Binding the sheet face of a Roseobacter ester cyclase

A β-sheet face poses an awkward chemical problem: a binder must cover exposed hydrophobic side chains while accommodating the charged and polar groups among them. Here that face belongs to an ester cyclase from an uncultured Roseobacter sp., and the binder is a helical minibinder of 84 residues. All structures and effects described come from computational prediction and assessment of the interface, not from measurement.

Target sequence: MTNSTLEANKAVVTRLLEEVFNGRNLDLLPEVLTQNFVLKPVAALPPEEAHGPEGMRAVYEGFYKGIPDVKAETLDMIAEGDIVMVYDRFGGRHEGPLGPFEATHKPLFWNVMHLYRLRDGKIAEDNVFVDALGLMQQVGAIPAGS

Starting binder: MTRLQRLLKRFGLLEVIADPGNAEKFIEAARRVYREIEREYPGNPDVLEEGREVVRLVEENADDPEAFYGALNILVTFAIRYLF

The binder's N-terminus and helix 1 lie against target Asp76 and Ile78, while helix 2 meets Glu80 and Ile83. Helix 5 crosses a largely hydrophobic patch that includes target Met85, Tyr87, Met113, Leu115 and Phe129, along with Val42 from a loop. Each candidate makes substitutions in the best binder so far, called the reference, and is compared with it.

The first candidate, I74Q, replaces a helix 5 isoleucine that rests on target Val42. It yields a binder predicted to grip the target far less firmly than the reference, here the starting design. No reliable bound arrangement emerges. A polar amide is probably a poor partner for the methyl groups of valine.

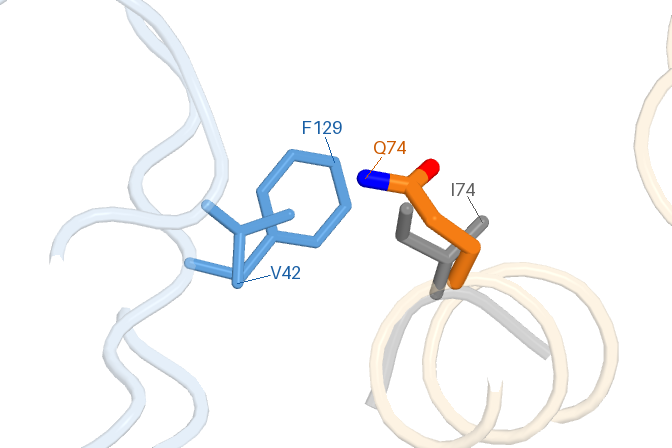
I74Q overlaid on the reference pose near target Val42 and Phe129, with the old side chain gray, the new one orange and target residues blue. In every panel, a dashed line is a polar contact in that particular model; a bond that most other predictions lack is treated as absent in the text.

T2S and T77S come together. Binder Thr2 hydrogen-bonds to and packs against target Asp76, while Thr77 lies on target Phe129. With both substitutions, the modelled complex seems more tightly bound, and this becomes the reference. Ser2 keeps the hydrogen bond without the packing, Ser77 still touches Phe129, and binder Ile74 now reaches that ring too. Removing the methyl groups may let the binder settle more comfortably, though neither substitution can be credited separately.

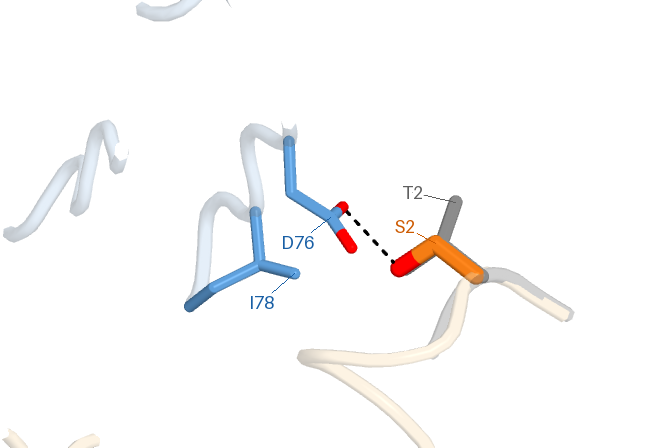
T2S beside target Asp76 and Ile78.

Y69F removes the hydroxyl from a helix 5 tyrosine that contacts target Ile83, Leu115 and Arg117. Taken on its own, it appears to strongly disfavor binding in the prediction. Phe69 keeps those partners and adds target Glu125 and Asn127. Binder Leu4 and Leu8 reach target Met85, and binder Asn73 gains a hydrogen bond to Asn127, while binder Ala18 leaves target Glu80. These mostly added contacts do not explain the decline.

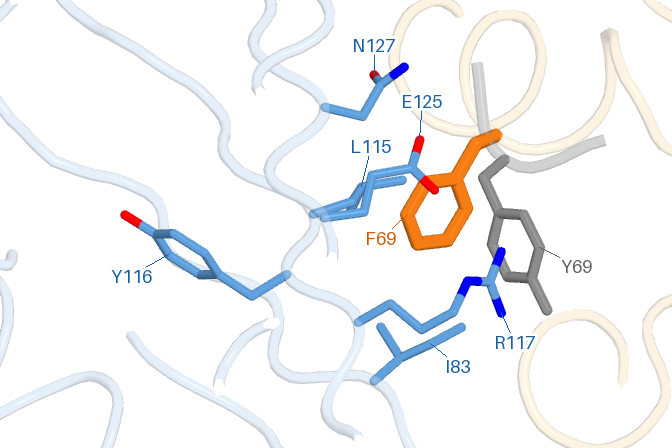
Y69F among target Ile83, Leu115, Arg117, Glu125 and Asn127.

S77L enlarges the binder serine that touches target Phe129. It yields a binder expected to hold the target much less firmly than the reference, and its placement becomes uncertain. Leucine ordinarily suits an aromatic neighbor, so the likely trouble is a lack of room where helix 5 approaches the sheet.

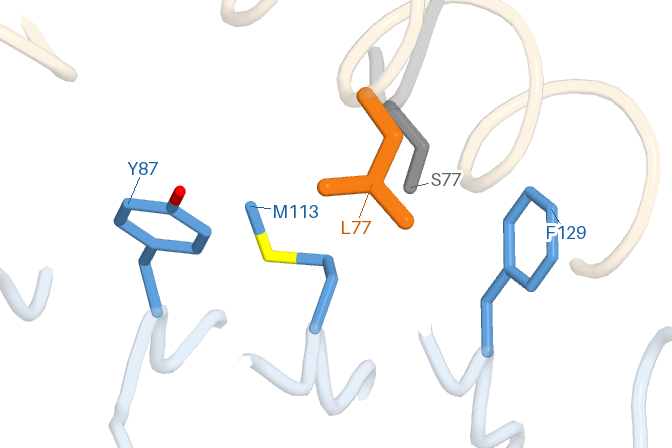
S77L with target Tyr87, Met113 and Phe129.

S2R replaces the binder serine that hydrogen-bonds to target Asp76. With it, the predicted complex seems far more loosely bound, with no dependable geometry. Arginine could in principle form a salt bridge with aspartate, but its long side chain may be unable to reproduce the close approach of a hydroxyl.

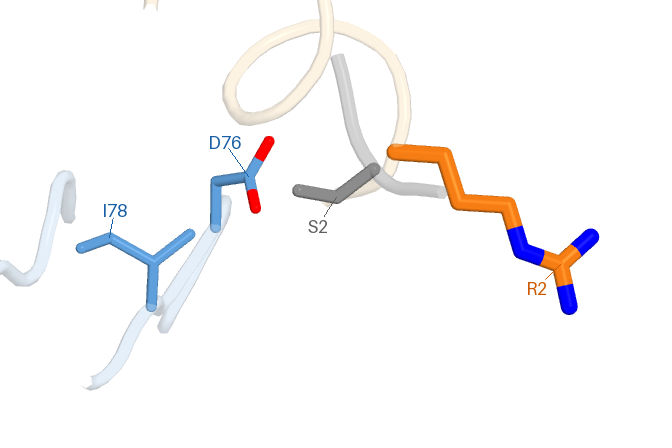
S2R superimposed on the reference pose beside target Asp76 and Ile78.

R3L and L4F alter the start of helix 1. Both original residues hydrogen-bond to target Asp76 through their backbones, and Leu4 also packs against Asp76, Ile78 and Met113. Taken as a pair, the substitutions appear to weigh heavily against predicted binding, and the binder finds no convincing position. A bulky ring might lift this backbone away from Asp76, but losing the arginine could also contribute.

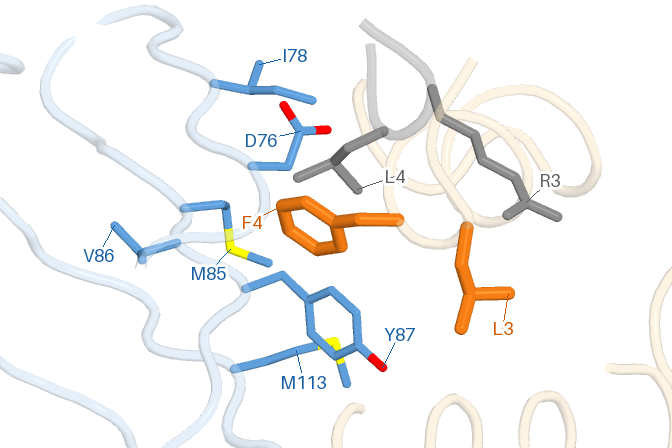
R3L and L4F near target Asp76, Ile78, Met85, Tyr87 and Met113.

I17H and S77Y change binder Ile17, which lies against target Glu80 and Ile83, and binder Ser77, next to target Phe129. They yield a binder whose computed grip is much weaker than the reference's, without a trustworthy pose. Crowding by tyrosine would agree with the S77L result, although a polar histidine against Ile83 could be costly as well.

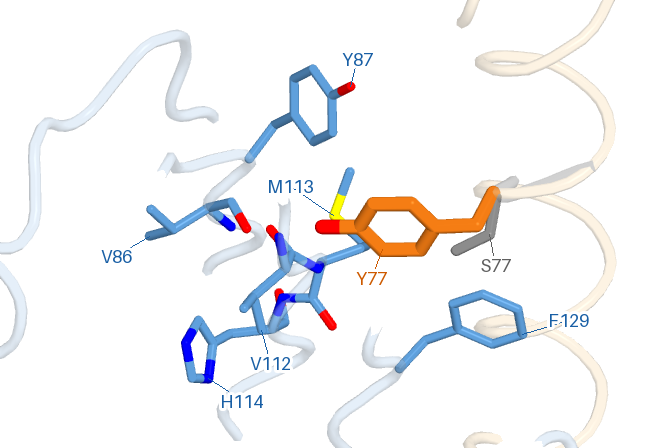
S77Y placed on the reference pose among target Tyr87, Met113 and Phe129.

L4A and F84I trim binder Leu4, in contact with target Asp76, Ile78 and Met113, and the terminal Phe84, in contact with target Tyr87. With these, the complex seems much looser in the model, and no clear binding mode remains. Both remove nonpolar surface that probably helps cover the sheet, but their shares of the loss cannot be separated.

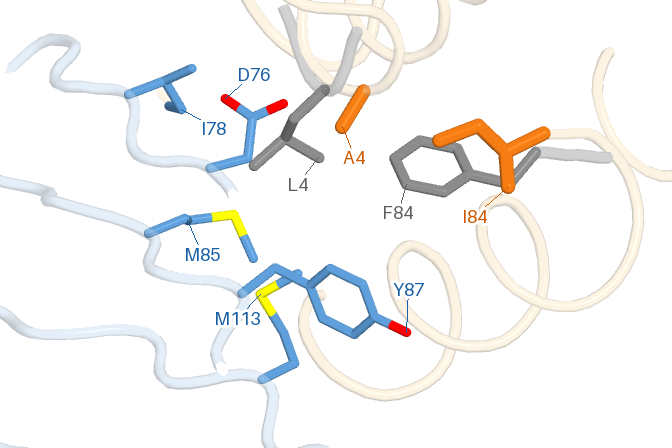
L4A and F84I overlaid on the reference pose, with target Asp76, Ile78, Met85, Tyr87 and Met113.

I74F puts an aromatic ring in place of the binder isoleucine that now touches both target Val42 and Phe129. By itself, it appears to sharply disfavor predicted binding, leaving the binder's position unresolved. Read alongside I74Q, this suggests that the spot needs a compact shape as well as hydrophobic character.

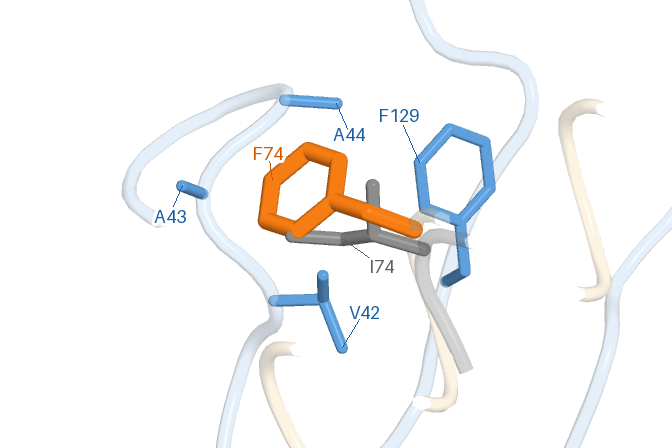
I74F laid onto the reference pose near target Val42, Ala43, Ala44 and Phe129.

S2H offers target Asp76 an imidazole in place of its hydrogen-bonding partner, binder Ser2. It yields a binder predicted to grip far less firmly than the reference, and no credible pose is found. Histidine, like arginine, can donate a hydrogen bond, so the distance and angle afforded by a short side chain probably matter.

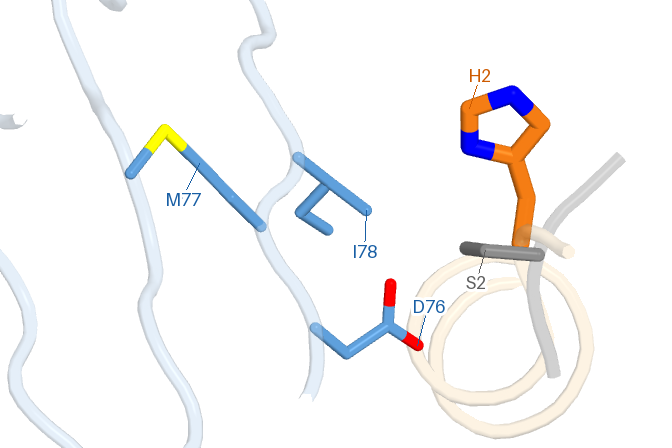
S2H next to target Asp76, Met77 and Ile78.

V76I adds a single carbon to the helix 5 valine that sits on target Met85. With it, the computed complex seems much more loosely bound. Ile76 still contacts Met85, binder Leu8 and Ile17 join it there, and binder Asn73 reaches target Phe129, while the backbone of binder Arg3 loses its hydrogen bond to target Asp76. The extra bulk may shift how the helices sit, but the contacts give no clear reason for so large a drop.

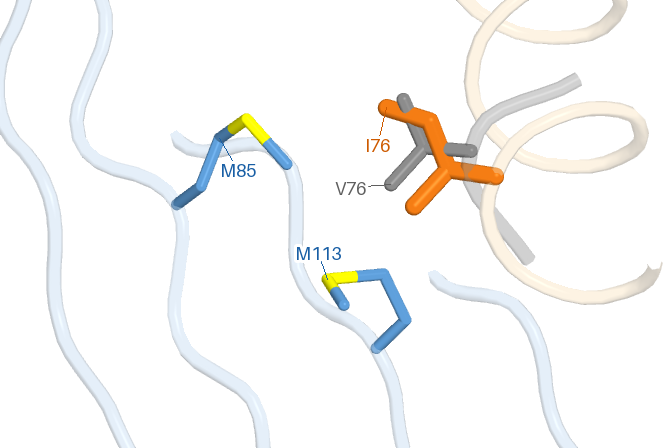
V76I against target Met85 and Met113.

G70T adds a side chain where binder Gly70 only grazes target Val42 and Asn127. Taken on its own, it appears to disfavor binding in the model, though less severely than the preceding losses. Thr70 packs against Val42 and hydrogen-bonds to Asn127. Those gains may be outweighed by the cost of fitting a β-branched residue into a closely approaching helix.

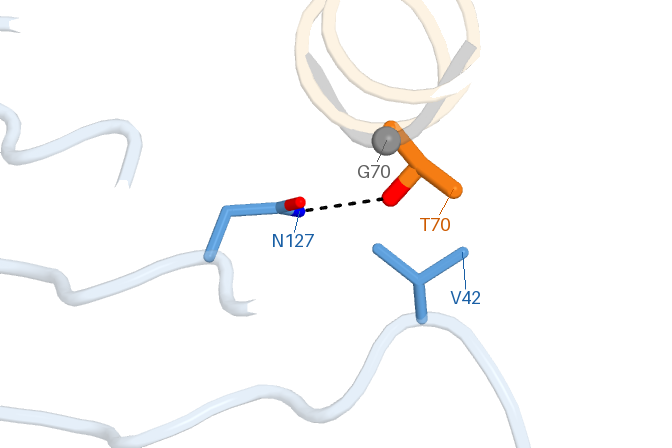
G70T with target Val42 and Asn127.

A18E replaces the helix 2 alanine that touches target Glu80. It yields a binder with a far weaker predicted hold than the reference and no well-defined placement. Repulsion between neighboring carboxylates is the simplest explanation.

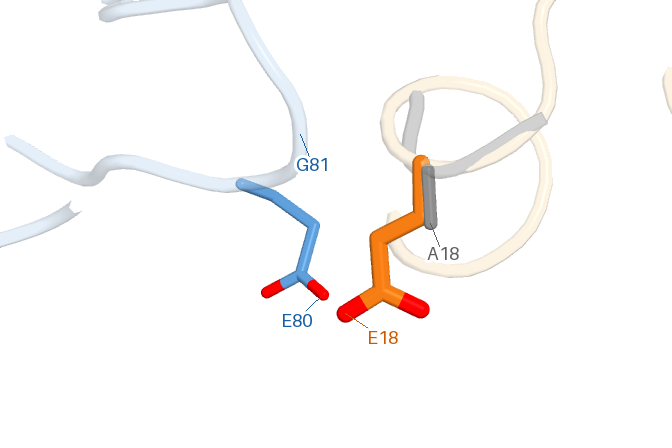
A18E superimposed on the reference pose beside target Glu80 and Gly81.

I17M and L72V change binder Ile17, against target Glu80 and Ile83, and binder Leu72, against target Leu115. With both, the modelled complex seems far less tightly bound, and its arrangement is uncertain. Although the new residues are hydrophobic, methionine is more flexible than isoleucine, and valine is shorter than leucine and less suited to a helix. Either could loosen the packing.

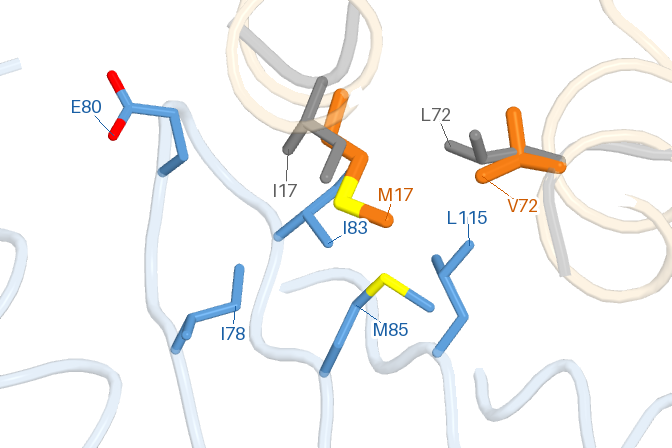
I17M and L72V placed on the reference pose among target Ile78, Glu80, Ile83, Met85 and Leu115.

L4E puts a charge in place of binder Leu4, which packs against target Asp76, Ile78 and Met113 and bonds to Asp76 through its backbone. Alone, it appears to strongly disfavor predicted binding, with no reliable docking. Glutamate would sit poorly among nonpolar groups and near another acid. Together with the paired substitutions here, this is consistent with a need for a medium-sized aliphatic residue.

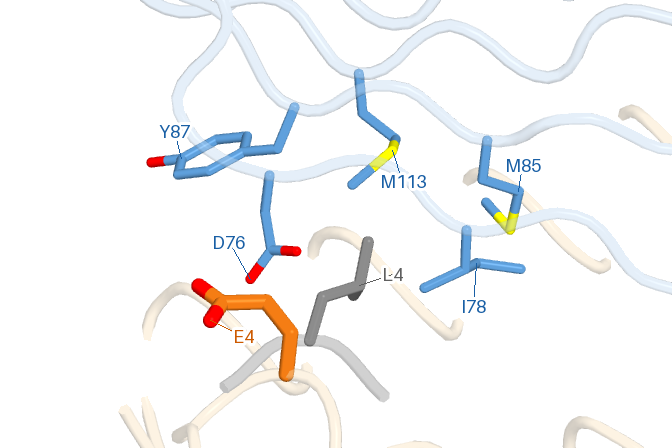
L4E overlaid on the reference pose near target Asp76, Ile78, Met85, Tyr87 and Met113.

Y69L exchanges the binder tyrosine on target Ile83, Leu115 and Arg117 for an aliphatic residue. It yields a binder predicted to grip more firmly than the reference, and is carried forward. Leu69 also reaches target Glu125 and Asn127, binder Leu4 and Leu8 meet target Met85, and binder Asn73 gains a hydrogen bond to Asn127. The backbone bond from binder Arg3 to target Asp76 is lost. Y69F makes the same gains, so they cannot account for the improvement. Leucine may simply fit better than a flat ring with no hydroxyl to offer its polar neighbors, and unlike Y69F it preserves the contact of binder Ala18 with target Glu80.

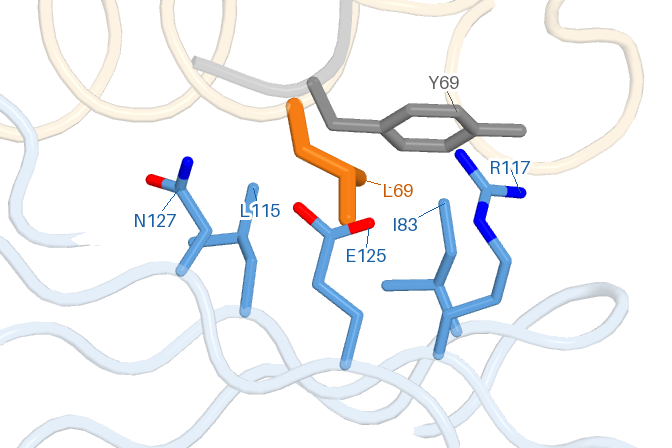
Y69L among target Ile83, Leu115, Arg117, Glu125 and Asn127.

L69K replaces that binder leucine, which contacts target Ile83, Leu115, Arg117, Glu125 and Asn127. With it, the predicted complex seems far more loosely bound, and the binder has no secure position. Lysine might pair with Glu125, but it probably pays more for bringing a positive charge near Arg117 and the hydrophobic Ile83 and Leu115.

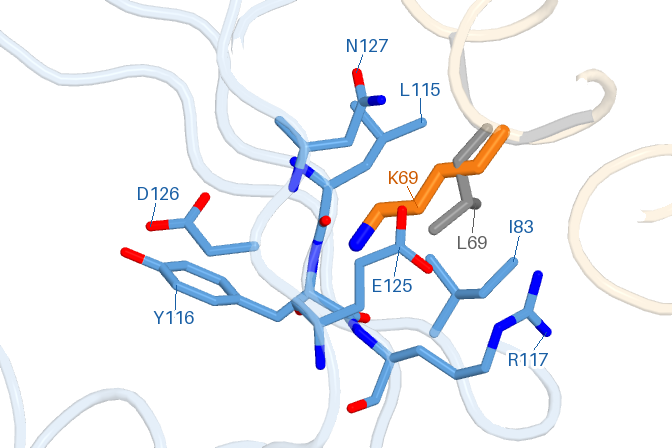
L69K laid onto the reference pose with target Ile83, Leu115, Arg117, Glu125 and Asn127.

The best design overall carries T2S, Y69L and T77S. Its interface is modelled with confidence, and it is predicted to bind much better than the starting design.

Final binder: MSRLQRLLKRFGLLEVIADPGNAEKFIEAARRVYREIEREYPGNPDVLEEGREVVRLVEENADDPEAFLGALNILVSFAIRYLF

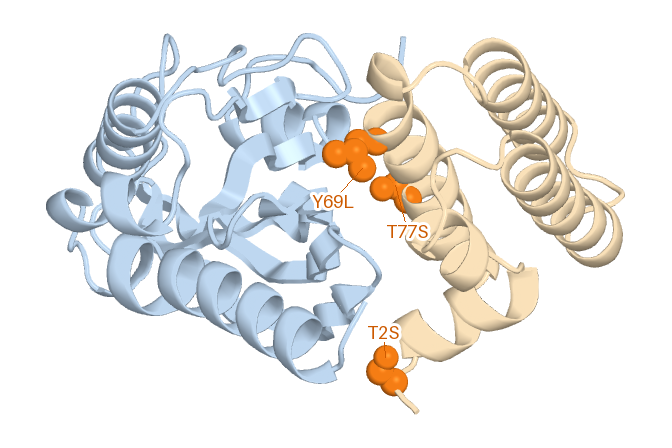
The whole final complex, with the target pale blue, the binder pale orange and the side chains that differ from the start as orange spheres.

The predictions favor a close fit by small and medium side chains. On helix 5, binder position 69 does best with leucine over target Ile83 and Leu115, position 74 with isoleucine against Val42 and Phe129, and position 76 with valine on Met85. Positions 70 and 77 are best kept small, as glycine and serine. Binder Asn73 supplies hydrogen bonds to the backbone of target Met113 and Asn127, and Ile80 covers target Tyr87, though neither binder residue is varied here.

Toward the N-terminus, the predictions favor a short hydroxyl side chain at binder position 2 for target Asp76, leucine at position 4 over Ile78, Met85 and Met113, and alanine at position 18 beside Glu80. Binder Ile17, Leu72 and Phe84 add nonpolar packing and seem worth keeping, on the evidence of paired substitutions only. The changes to avoid are added bulk where the binder lies close to the sheet, polar or charged groups on the hydrophobic patch, and acids beside target Asp76 or Glu80. Extra contacts alone do not signal stronger predicted binding.